The target is a putative pre-16S rRNA nuclease from Bacillota.

Target sequence: MKAMGLDIGSVTIGVALSDALKMIANAYTVIRYQTEGDEVIQQIVDIIVENEVDEIVIGMPYHMNKDESEGCLRSKRFKEAIEKKIKVKISFMDERLSTVSAQKSLIDFDLSRKKRKKIVDKIAATIILQNYLDARK

Starting nanobody (VHH), numbered sequentially rather than by an antibody scheme: QVQLVQSGGGLVQAGGSLRLSCAASVRLSSLLSIGWYRQAPGKQRELVADIISYDEELYADSGKGRFTISRDNAKNTVYLQMNRLKPEDTAVYYCHALWLLGGFHSAWGQGTQVTVSS

Structure prediction before any mutation:
């Protein structure tokens, strides 16, 4: 059984999956959507079933002052919608510091600022999932 | 360890074309990015073109409209098609890959000389 990480944006959802031993997170896909609704929730559920996922971590994009953003409210809505369709454990994880840490790590690779941002944006779900897996070790 | 083996390159007249190849020792889907940098004598290494995970392509302005990055997933190989070459494109071209396994890791290909004569 695998773990899934979700980075839920306003128009895209980053998806990461773990290995079967839940040790290493990898980027899986990006779901693009226009409106919150059954269609996008069903796409997430299809990935859960197809990959035998039994737990999910969803990123909480708090403001740096710890206030909840619209993204945090969106993450809570998606959790509730997924739970209505399938029985799976869903946890939240604060993502504020993990993306900053990823940016710092990439500076040593002599990459442009534009490339670093694109990489971090693409792997946010992976970073969230990896931090979740590491925290339970 | 990811290994990158480059081929292609050489001497070409201005206005000509070349295709560079870079074969990876792993599936391309396991990489966060794979692409091409170049370094001309006395200059810093610069991005030429890149494929970032989920198919996003990134091009430097210097080759935009003339260079095309592509991939063959079955062969774990990326290509740089360079058209309408100019003497200022003369450089050593390096394949570069980035991946995430615990932390960030990268590898460089061995380098391929491209020389564009006037």
């Amino acid at each position: 059984m695998k773990a899934m990480g979700l980075d839920i944006g306003s128009v895209t959802i980053g998806v990461a999956l773990s290995d079967a031993l839940k040790m290493i997170a990898n980027a899986y896909t990006v779901i693009r959507y226009q409106t919150e609704g059954d269609e996008v929730i069903q796409q997430i559920v299809d990935i859960i079933v197809e990959n035998e996922v039994d737990e999910i971590v969803i990123g909480m994009p708090y403001h740096m002052n710890k206030d909840e953003s619209e993204g945090c409210l969106r993450s809570k809505r998606f959790k509730e919608a997924i739970e209505k369709k399938i029985k799976v454990k869903i946890s939240f994880m604060d993502e504020r510091l993990s993306t900053v840490s990823a940016q710092k790590s990439l500076i040593d690779f002599d990459l442009s600022r534009k490339k670093r941002k694109k990489i971090v944006d693409k792997i946010a779900a992976t970073i969230i999932l990896q931090n979740y897996l590491d925290a339970r070790k | 360890q990811v290994q990158l083996v480059q081929s292609g390159g050489g001497l070409v007249q201005a206005g000509g074309s070349l295709r560079l190849s870079c074969a990876a020792s792993v599936r391309l889907s396991s990489l966060l990015s794979i692409g091409w940098y170049r370094q001309a004598p006395g200059k810093q290494r610069e991005l030429v073109a890149d494929i970032i995970s989920y198919d996003e392509e990134l091009y430097a302005d210097s080759g935009k409209g003339r260079f095309t990055i592509s991939r063959d997933n079955a062969k774990n190989t990326v290509y740089l098609q360079m058209n309408r070459l100019k003497p200022e494109d003369t450089a050593v071209y390096y394949c570069h890959a980035l991946w995430l396994l615990g932390g960030f890791h990268s590898a460089w290909g061995q380098g391929t000389q491209v020389t564009v004569s006037s």

All structures and effects on binding described here are computational predictions, not measurements.

## Candidate 1

With S33V, L100I and S106T, predicted binding is much weaker than for the starting design. The original binder's S33 (CDR1) hydrogen-bonds to target K115, while its CDR3 residues L100 and S106 rest against target T126 and F109. Valine cannot make that hydrogen bond, but the candidate has no reliably modelled position on the target, so the cause remains uncertain.

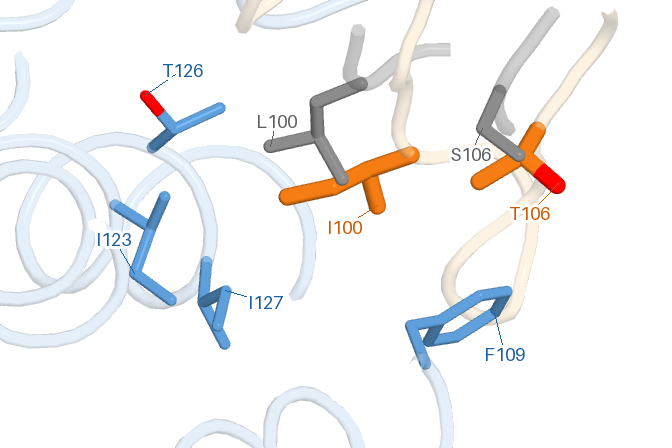
L100I and S106T near target F109, I123, T126 and I127, with old side chains in gray, new ones in orange and target residues in blue. Each close-up shows one of several predicted models, with close polar atoms joined by dashes; some don't hold up in repeat predictions, and the text doesn't count them.

## Candidate 2

L58E, L100F and S106H together give a better predicted binder. Where binder L100 reached only target T126, F100 spreads across I123, T126, I127 and Q130, a partly hydrophobic helical surface that plausibly suits a broad ring. Binder H106 keeps the contact with target F109. In CDR2, L58 lay along target K114, K115 and K118, whereas E58 only grazes K115. All three mutations are carried forward into the best design so far.

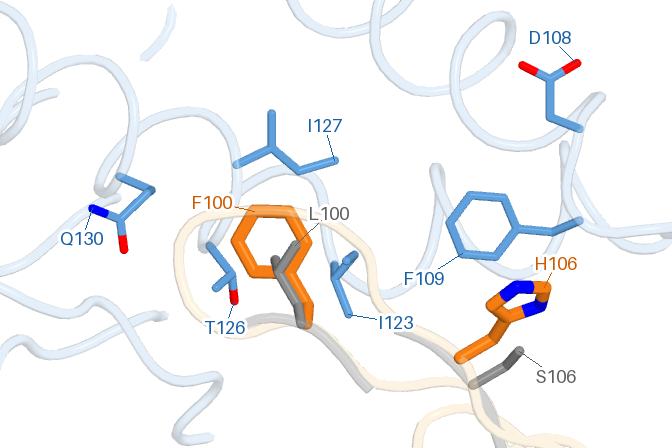
L100F and S106H with target F109, I123, T126, I127 and Q130.

## Candidate 3

D50Q with H106L is expected to reduce affinity sharply. Binder D50, in CDR2, forms a salt bridge with target K115; neutral glutamine loses it and merely brushes target L111. Leucine at binder position 106 still meets target F109, so the missing charge pair is the likelier explanation.

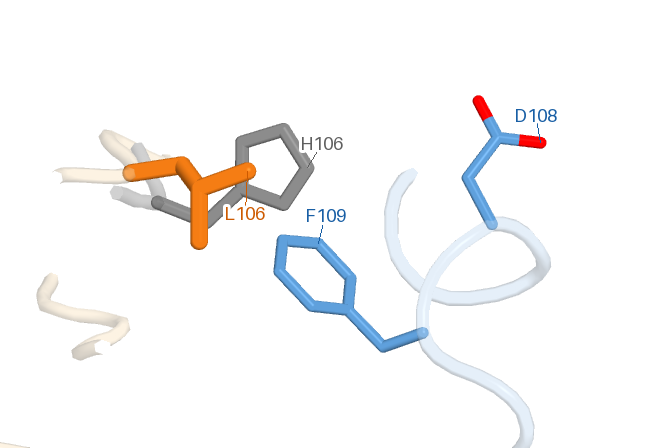
H106L beside target D108 and F109.

## Candidate 4

The pair F104S and H106W makes a far poorer predicted binder. In CDR3, F104 had filled a hydrophobic patch formed by target A102, L106, F109, I119, I123 and I127, with binder H106 also against F109. A small, polar serine would probably leave this patch uncovered, although the new complex is too uncertain to show it.

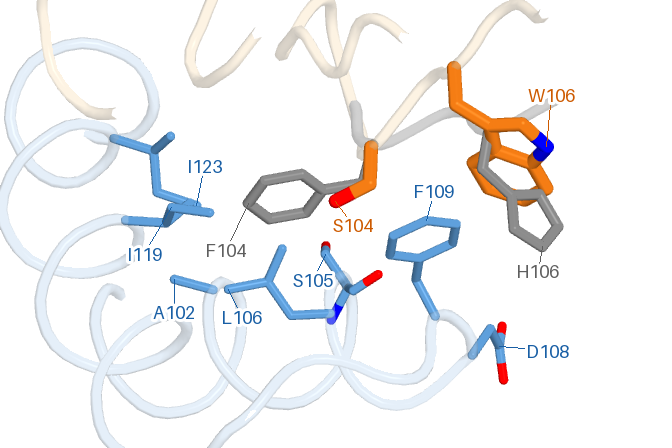
F104S and H106W with target A102, L106, F109, I119 and I123.

## Candidate 5

Predicted binding is much weaker with the CDR3 mutations F100L, L101E and G102E. Leucine retains only a faint touch on target T126 from the broad footprint of binder F100. Binder L101 had leaned on target I24, and G102 had skimmed I24, Q130 and D134; neither glutamate finds a lasting partner. Lost hydrophobic contact may be compounded by negative charge near target D134.

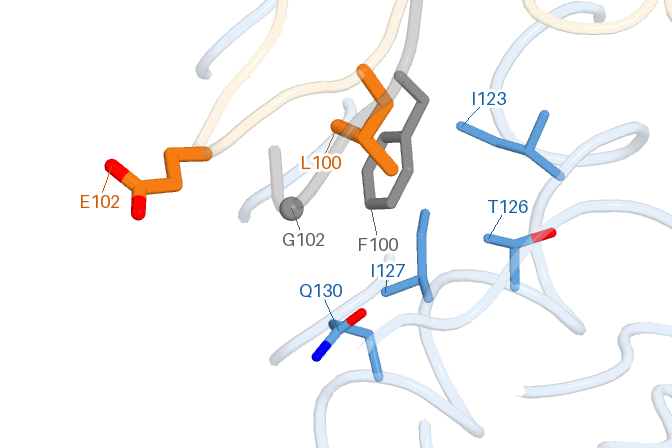
F100L and G102E near target I123, T126, I127 and Q130.

## Candidate 6

Combining S53D, F100H and F104W is expected to reduce affinity greatly. In CDR2, D53 adds a salt bridge to the contact serine made with target K122, and binder W104 still covers most of the hydrophobic patch. Binder H100, however, keeps only target I123, losing T126, I127 and Q130. A smaller, more polar ring seems a poor substitute for phenylalanine here.

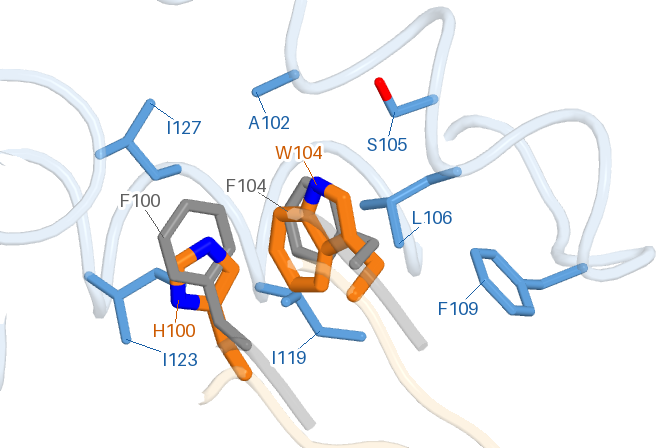
F104W and F100H with target L106, F109, I119, I123 and I127.

## Candidate 7

F100I and L101A yield a much poorer predicted binder. Isoleucine holds only target T126, and alanine hardly reaches the target I24 that leucine contacted. Binder L32 and F104 also lose target I119, suggesting that trimming the tip of CDR3 disturbs the surrounding fit.

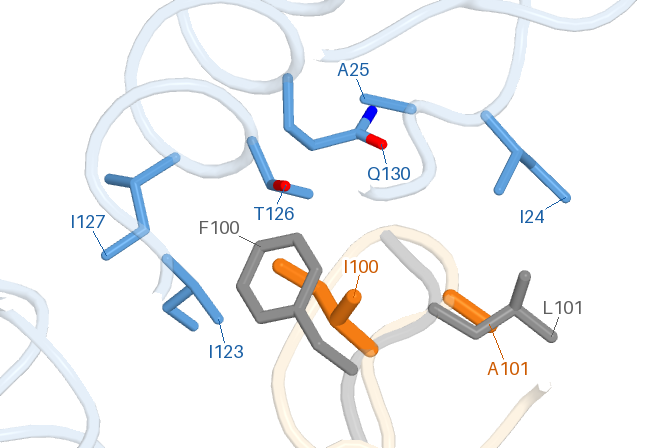
F100I and L101A with target I24, I123, T126, I127 and Q130.

## Candidate 8

For F100L with L101W, predicted binding is far weaker. The mutations replace the binder's ring against target I123, T126, I127 and Q130 and enlarge its residue beside target I24. Moving the aromatic group one position along apparently does not compensate, but no dependable binding mode emerges to explain why.

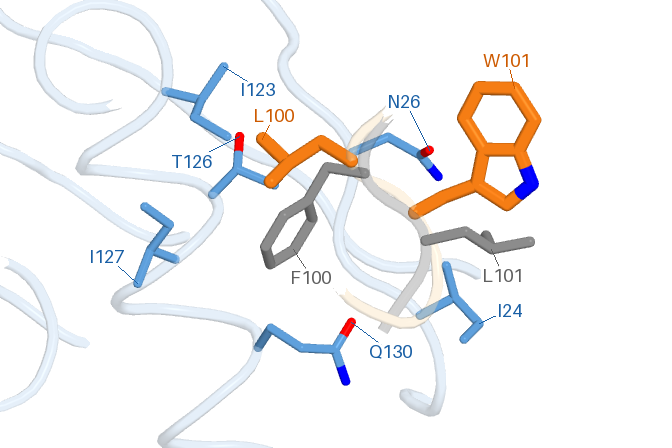
F100L and L101W, laid onto the earlier design's pose, near target I24, I123, T126 and I127.

## Candidate 9

E58H plus F104W is expected to reduce affinity. Binder H58 hydrogen-bonds to target K118, where glutamate had only grazed K115. Binder W104 retains much of the phenylalanine's hydrophobic contact, loses target I127, and gains V120 along with hydrogen bonds to S105 and the A102 backbone. Framework R45 also pairs with target D110. These gains do not explain the outcome, though removing an acid near the target's lysines may matter.

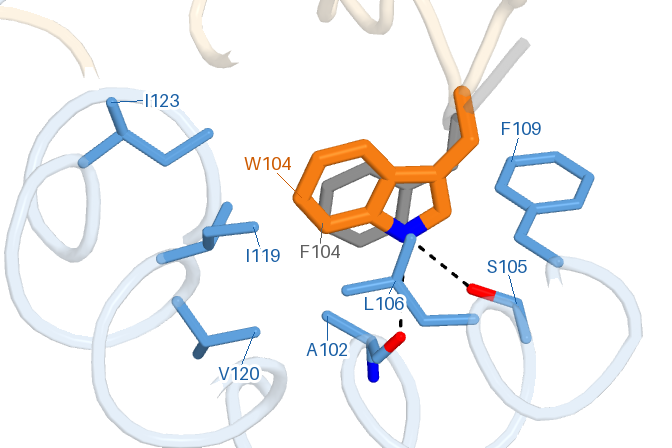
F104W among target A102, S105, L106, F109, I119, V120 and I123.

## Candidate 10

With L32F, D50W and L98W, the design is a poorer predicted binder. In CDR1, position 32 moves from target I119 and I123 to I123, T126 and I127. Binder W50 trades the salt bridge with target K115 for contact with L111 and I119. In CDR3, W98 keeps target L106 and I119, loses F109, gains A102 and I123, and hydrogen-bonds to S105. The nanobody shifts, perhaps to accommodate the bulk, gaining framework contacts while CDR2 loses contacts with the target's lysines.

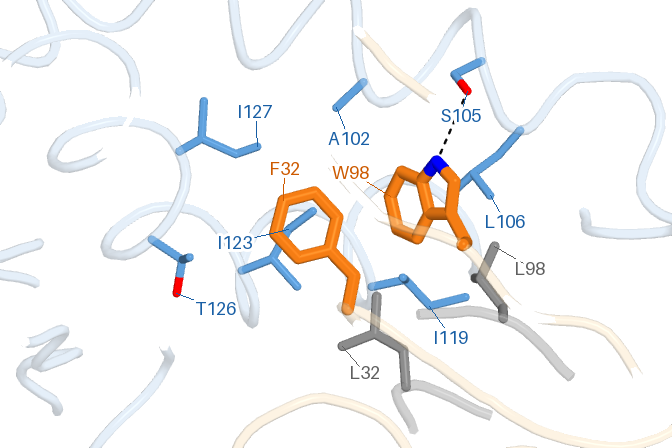
L98W and L32F with target S105, L106, I119, I123, T126 and I127.

## Candidate 11

S53D and F104W make predicted binding weaker. Binder D53 again forms a salt bridge with target K122, while W104 preserves the phenylalanine's contacts and hydrogen-bonds to the target A102 backbone. The contacts offer no clear reason for the decline. Candidate 6 differs only by F100H and fares worse still, which supports the value of binder F100.

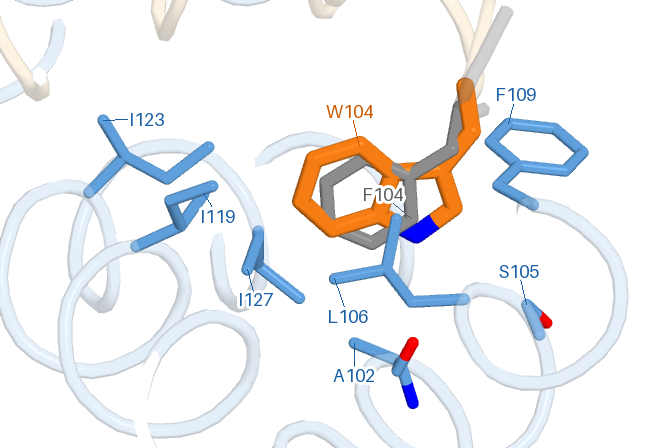
F104W against target A102, S105, L106, F109, I119, I123 and I127.

## Candidate 12

A large reduction in affinity is expected from I52D, E56Q and F100N. In CDR2, I52 had lain against target K115 and K118, and E56 had formed a salt bridge with K118. The mutations remove that hydrophobic side chain, that charge and the binder's F100 ring at once. The complex cannot be modelled with confidence, and their effects cannot be separated.

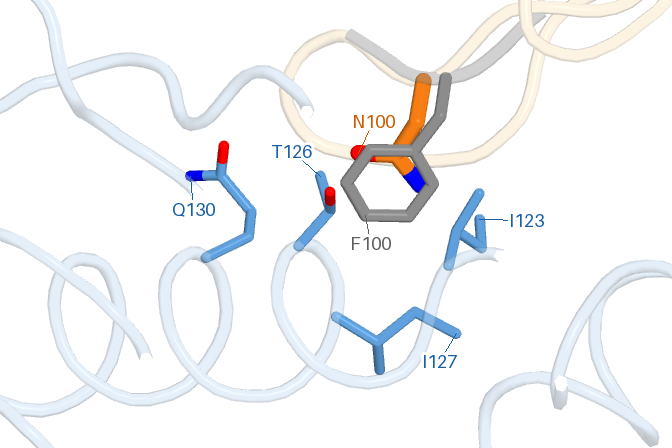
F100N near target I123, T126, I127 and Q130.

## Candidate 13

With S30D in CDR1 and Y54G in CDR2, predicted binding is stronger. Neither position contacts the target consistently before or after, and the only gain is binder F104 reaching target S105. The effect may be indirect, through loop shape or added negative charge facing a lysine-rich site. Both mutations join the best design so far.

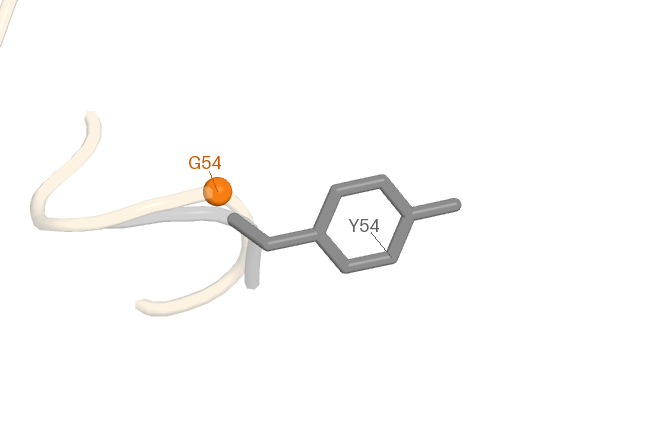
Y54G, with no target residue close enough to be drawn.

## Candidate 14

The CDR2 mutations E56D and E57L are expected to enhance affinity. The shorter binder D56 preserves both the contact and the salt bridge with target K118, while position 57 has no stable partner as either residue. Binder I52 also registers a gain in contact with target K118. A snugger fit around this lysine is possible, but neither mutation can be credited alone. Both are kept in the best design so far.

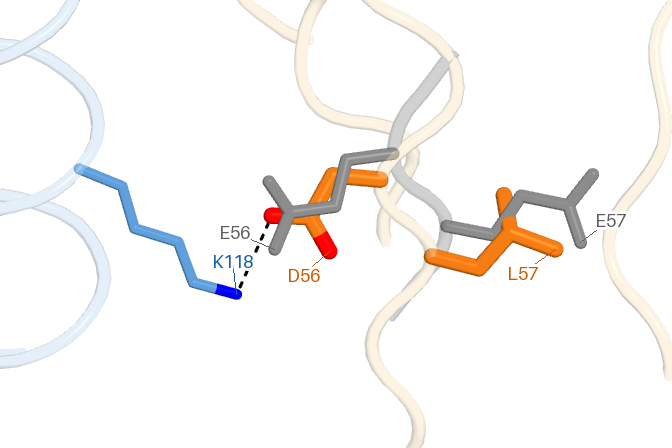
E56D and E57L near target K118.

## Candidate 15

F100L together with F104M gives a far poorer predicted binder. Binder L100 contacts only target T126. Binder M104 keeps target A102, S105, L106 and F109 but gives up I119, I123 and I127. Both replacements are hydrophobic, so the size and flat shape of the rings probably matter as well.

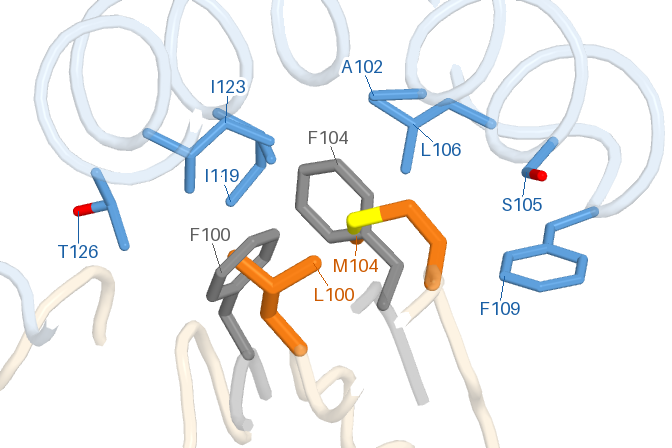
F104M and F100L with target A102, L106, F109, I119, I123 and T126.

## Candidate 16

Predicted binding becomes much weaker with I52W, L98N and H105M. Binder W52 extends the isoleucine's reach to target I119 and K122, but binder S33, S53 and D56 each lose an interaction with the target's lysines. Binder L98 had nestled among target L106, F109, L111 and I119; polar asparagine only skims K115 and I119, a likely cost. Binder position 105 remains marginal to target F109.

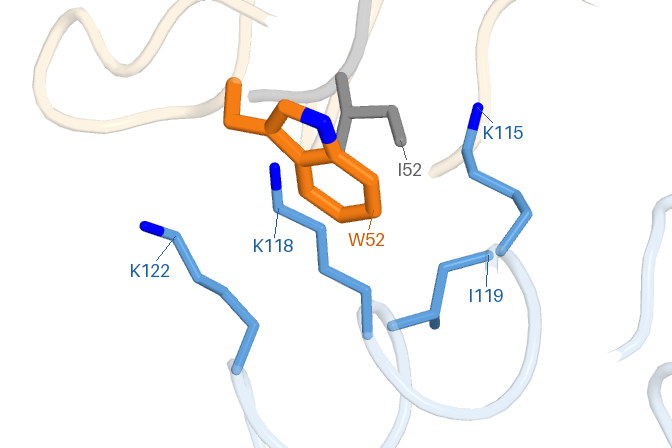
I52W with target K115, K118, I119 and K122.

## Candidate 17

S33E with F100Q is expected to reduce affinity substantially. Despite its complementary charge, binder E33 loses the serine's hydrogen bond to target K115 and gains no steady replacement. Binder Q100 only brushes target I123 and T126, and binder L98 loses L111 and I119. Both polar and hydrophobic parts of the interface appear to loosen.

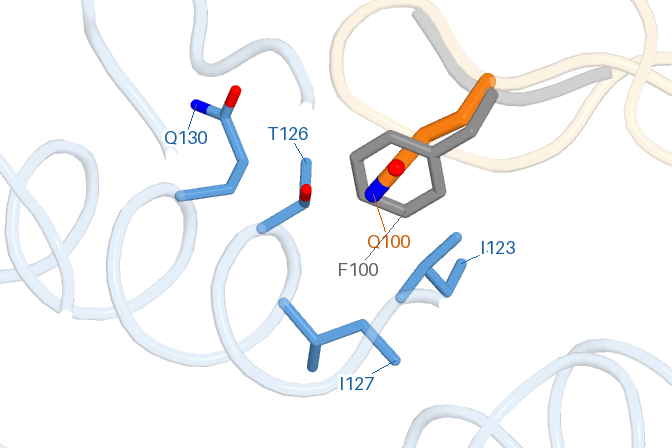
F100Q near target I123, T126, I127 and Q130.

## Candidate 18

L32Y, S33A and G102Y produce a much poorer predicted binder. Binder L32 had fitted against target I119 and I123, S33 had hydrogen-bonded to K115, and G102 had sat lightly beside I24, Q130 and D134. Alanine lacks the hydroxyl and the tyrosines could crowd the interface, but without a trustworthy model of the complex these remain conjectures.

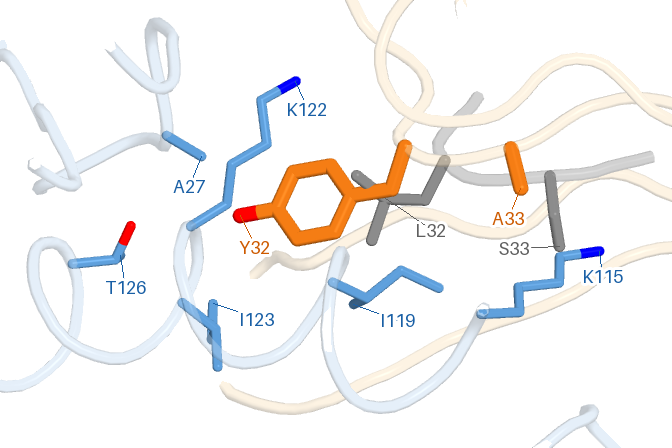
L32Y and S33A near target K115, I119, K122, I123 and T126.

## Final design

Candidate 14 is the best overall, carrying S30D, Y54G, E56D, E57L, L58E, L100F and S106H. Its interface is confidently modelled, and its predicted binding is much stronger than that of the starting design.

Final sequence: QVQLVQSGGGLVQAGGSLRLSCAASVRLSDLLSIGWYRQAPGKQRELVADIISGDDLEYADSGKGRFTISRDNAKNTVYLQMNRLKPEDTAVYYCHALWFLGGFHHAWGQGTQVTVSS

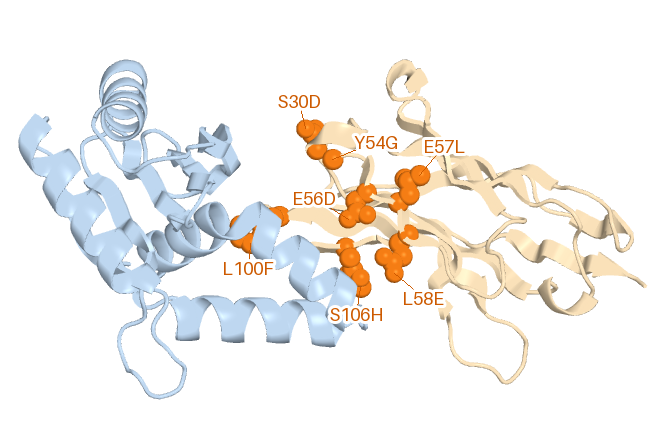
The whole final complex, with the target in pale blue, the binder in pale orange and side chains that differ from the start as orange spheres.

The predictions favor a binder that covers the target's hydrophobic helical surface with CDR3. Binder F104 fills the patch around target L106, F109, I119 and I123, and F100 continues along I123, T126, I127 and Q130. Binder L32 and L98 flank target I119, and H106 meets F109.

At the neighboring lysines, the favored chemistry is mostly acidic or small and polar. Binder D50 and S33 hold target K115, D56 pairs with K118, and S53 touches K122. In the final complex, binder E58 also pairs with target K118 and contacts K114, while I52 supplies hydrophobic contact with K115 and K118.

Because mutations came in groups, the cautions for individual binder positions are inferences. The predictions disfavor smaller or more polar replacements for either phenylalanine, tryptophan at 104, loss of the acid at 50, replacement of S33 or L101, and bulky aromatics at 32, 52 or 98. An extra salt bridge or hydrogen bond does not by itself ensure a better predicted binder.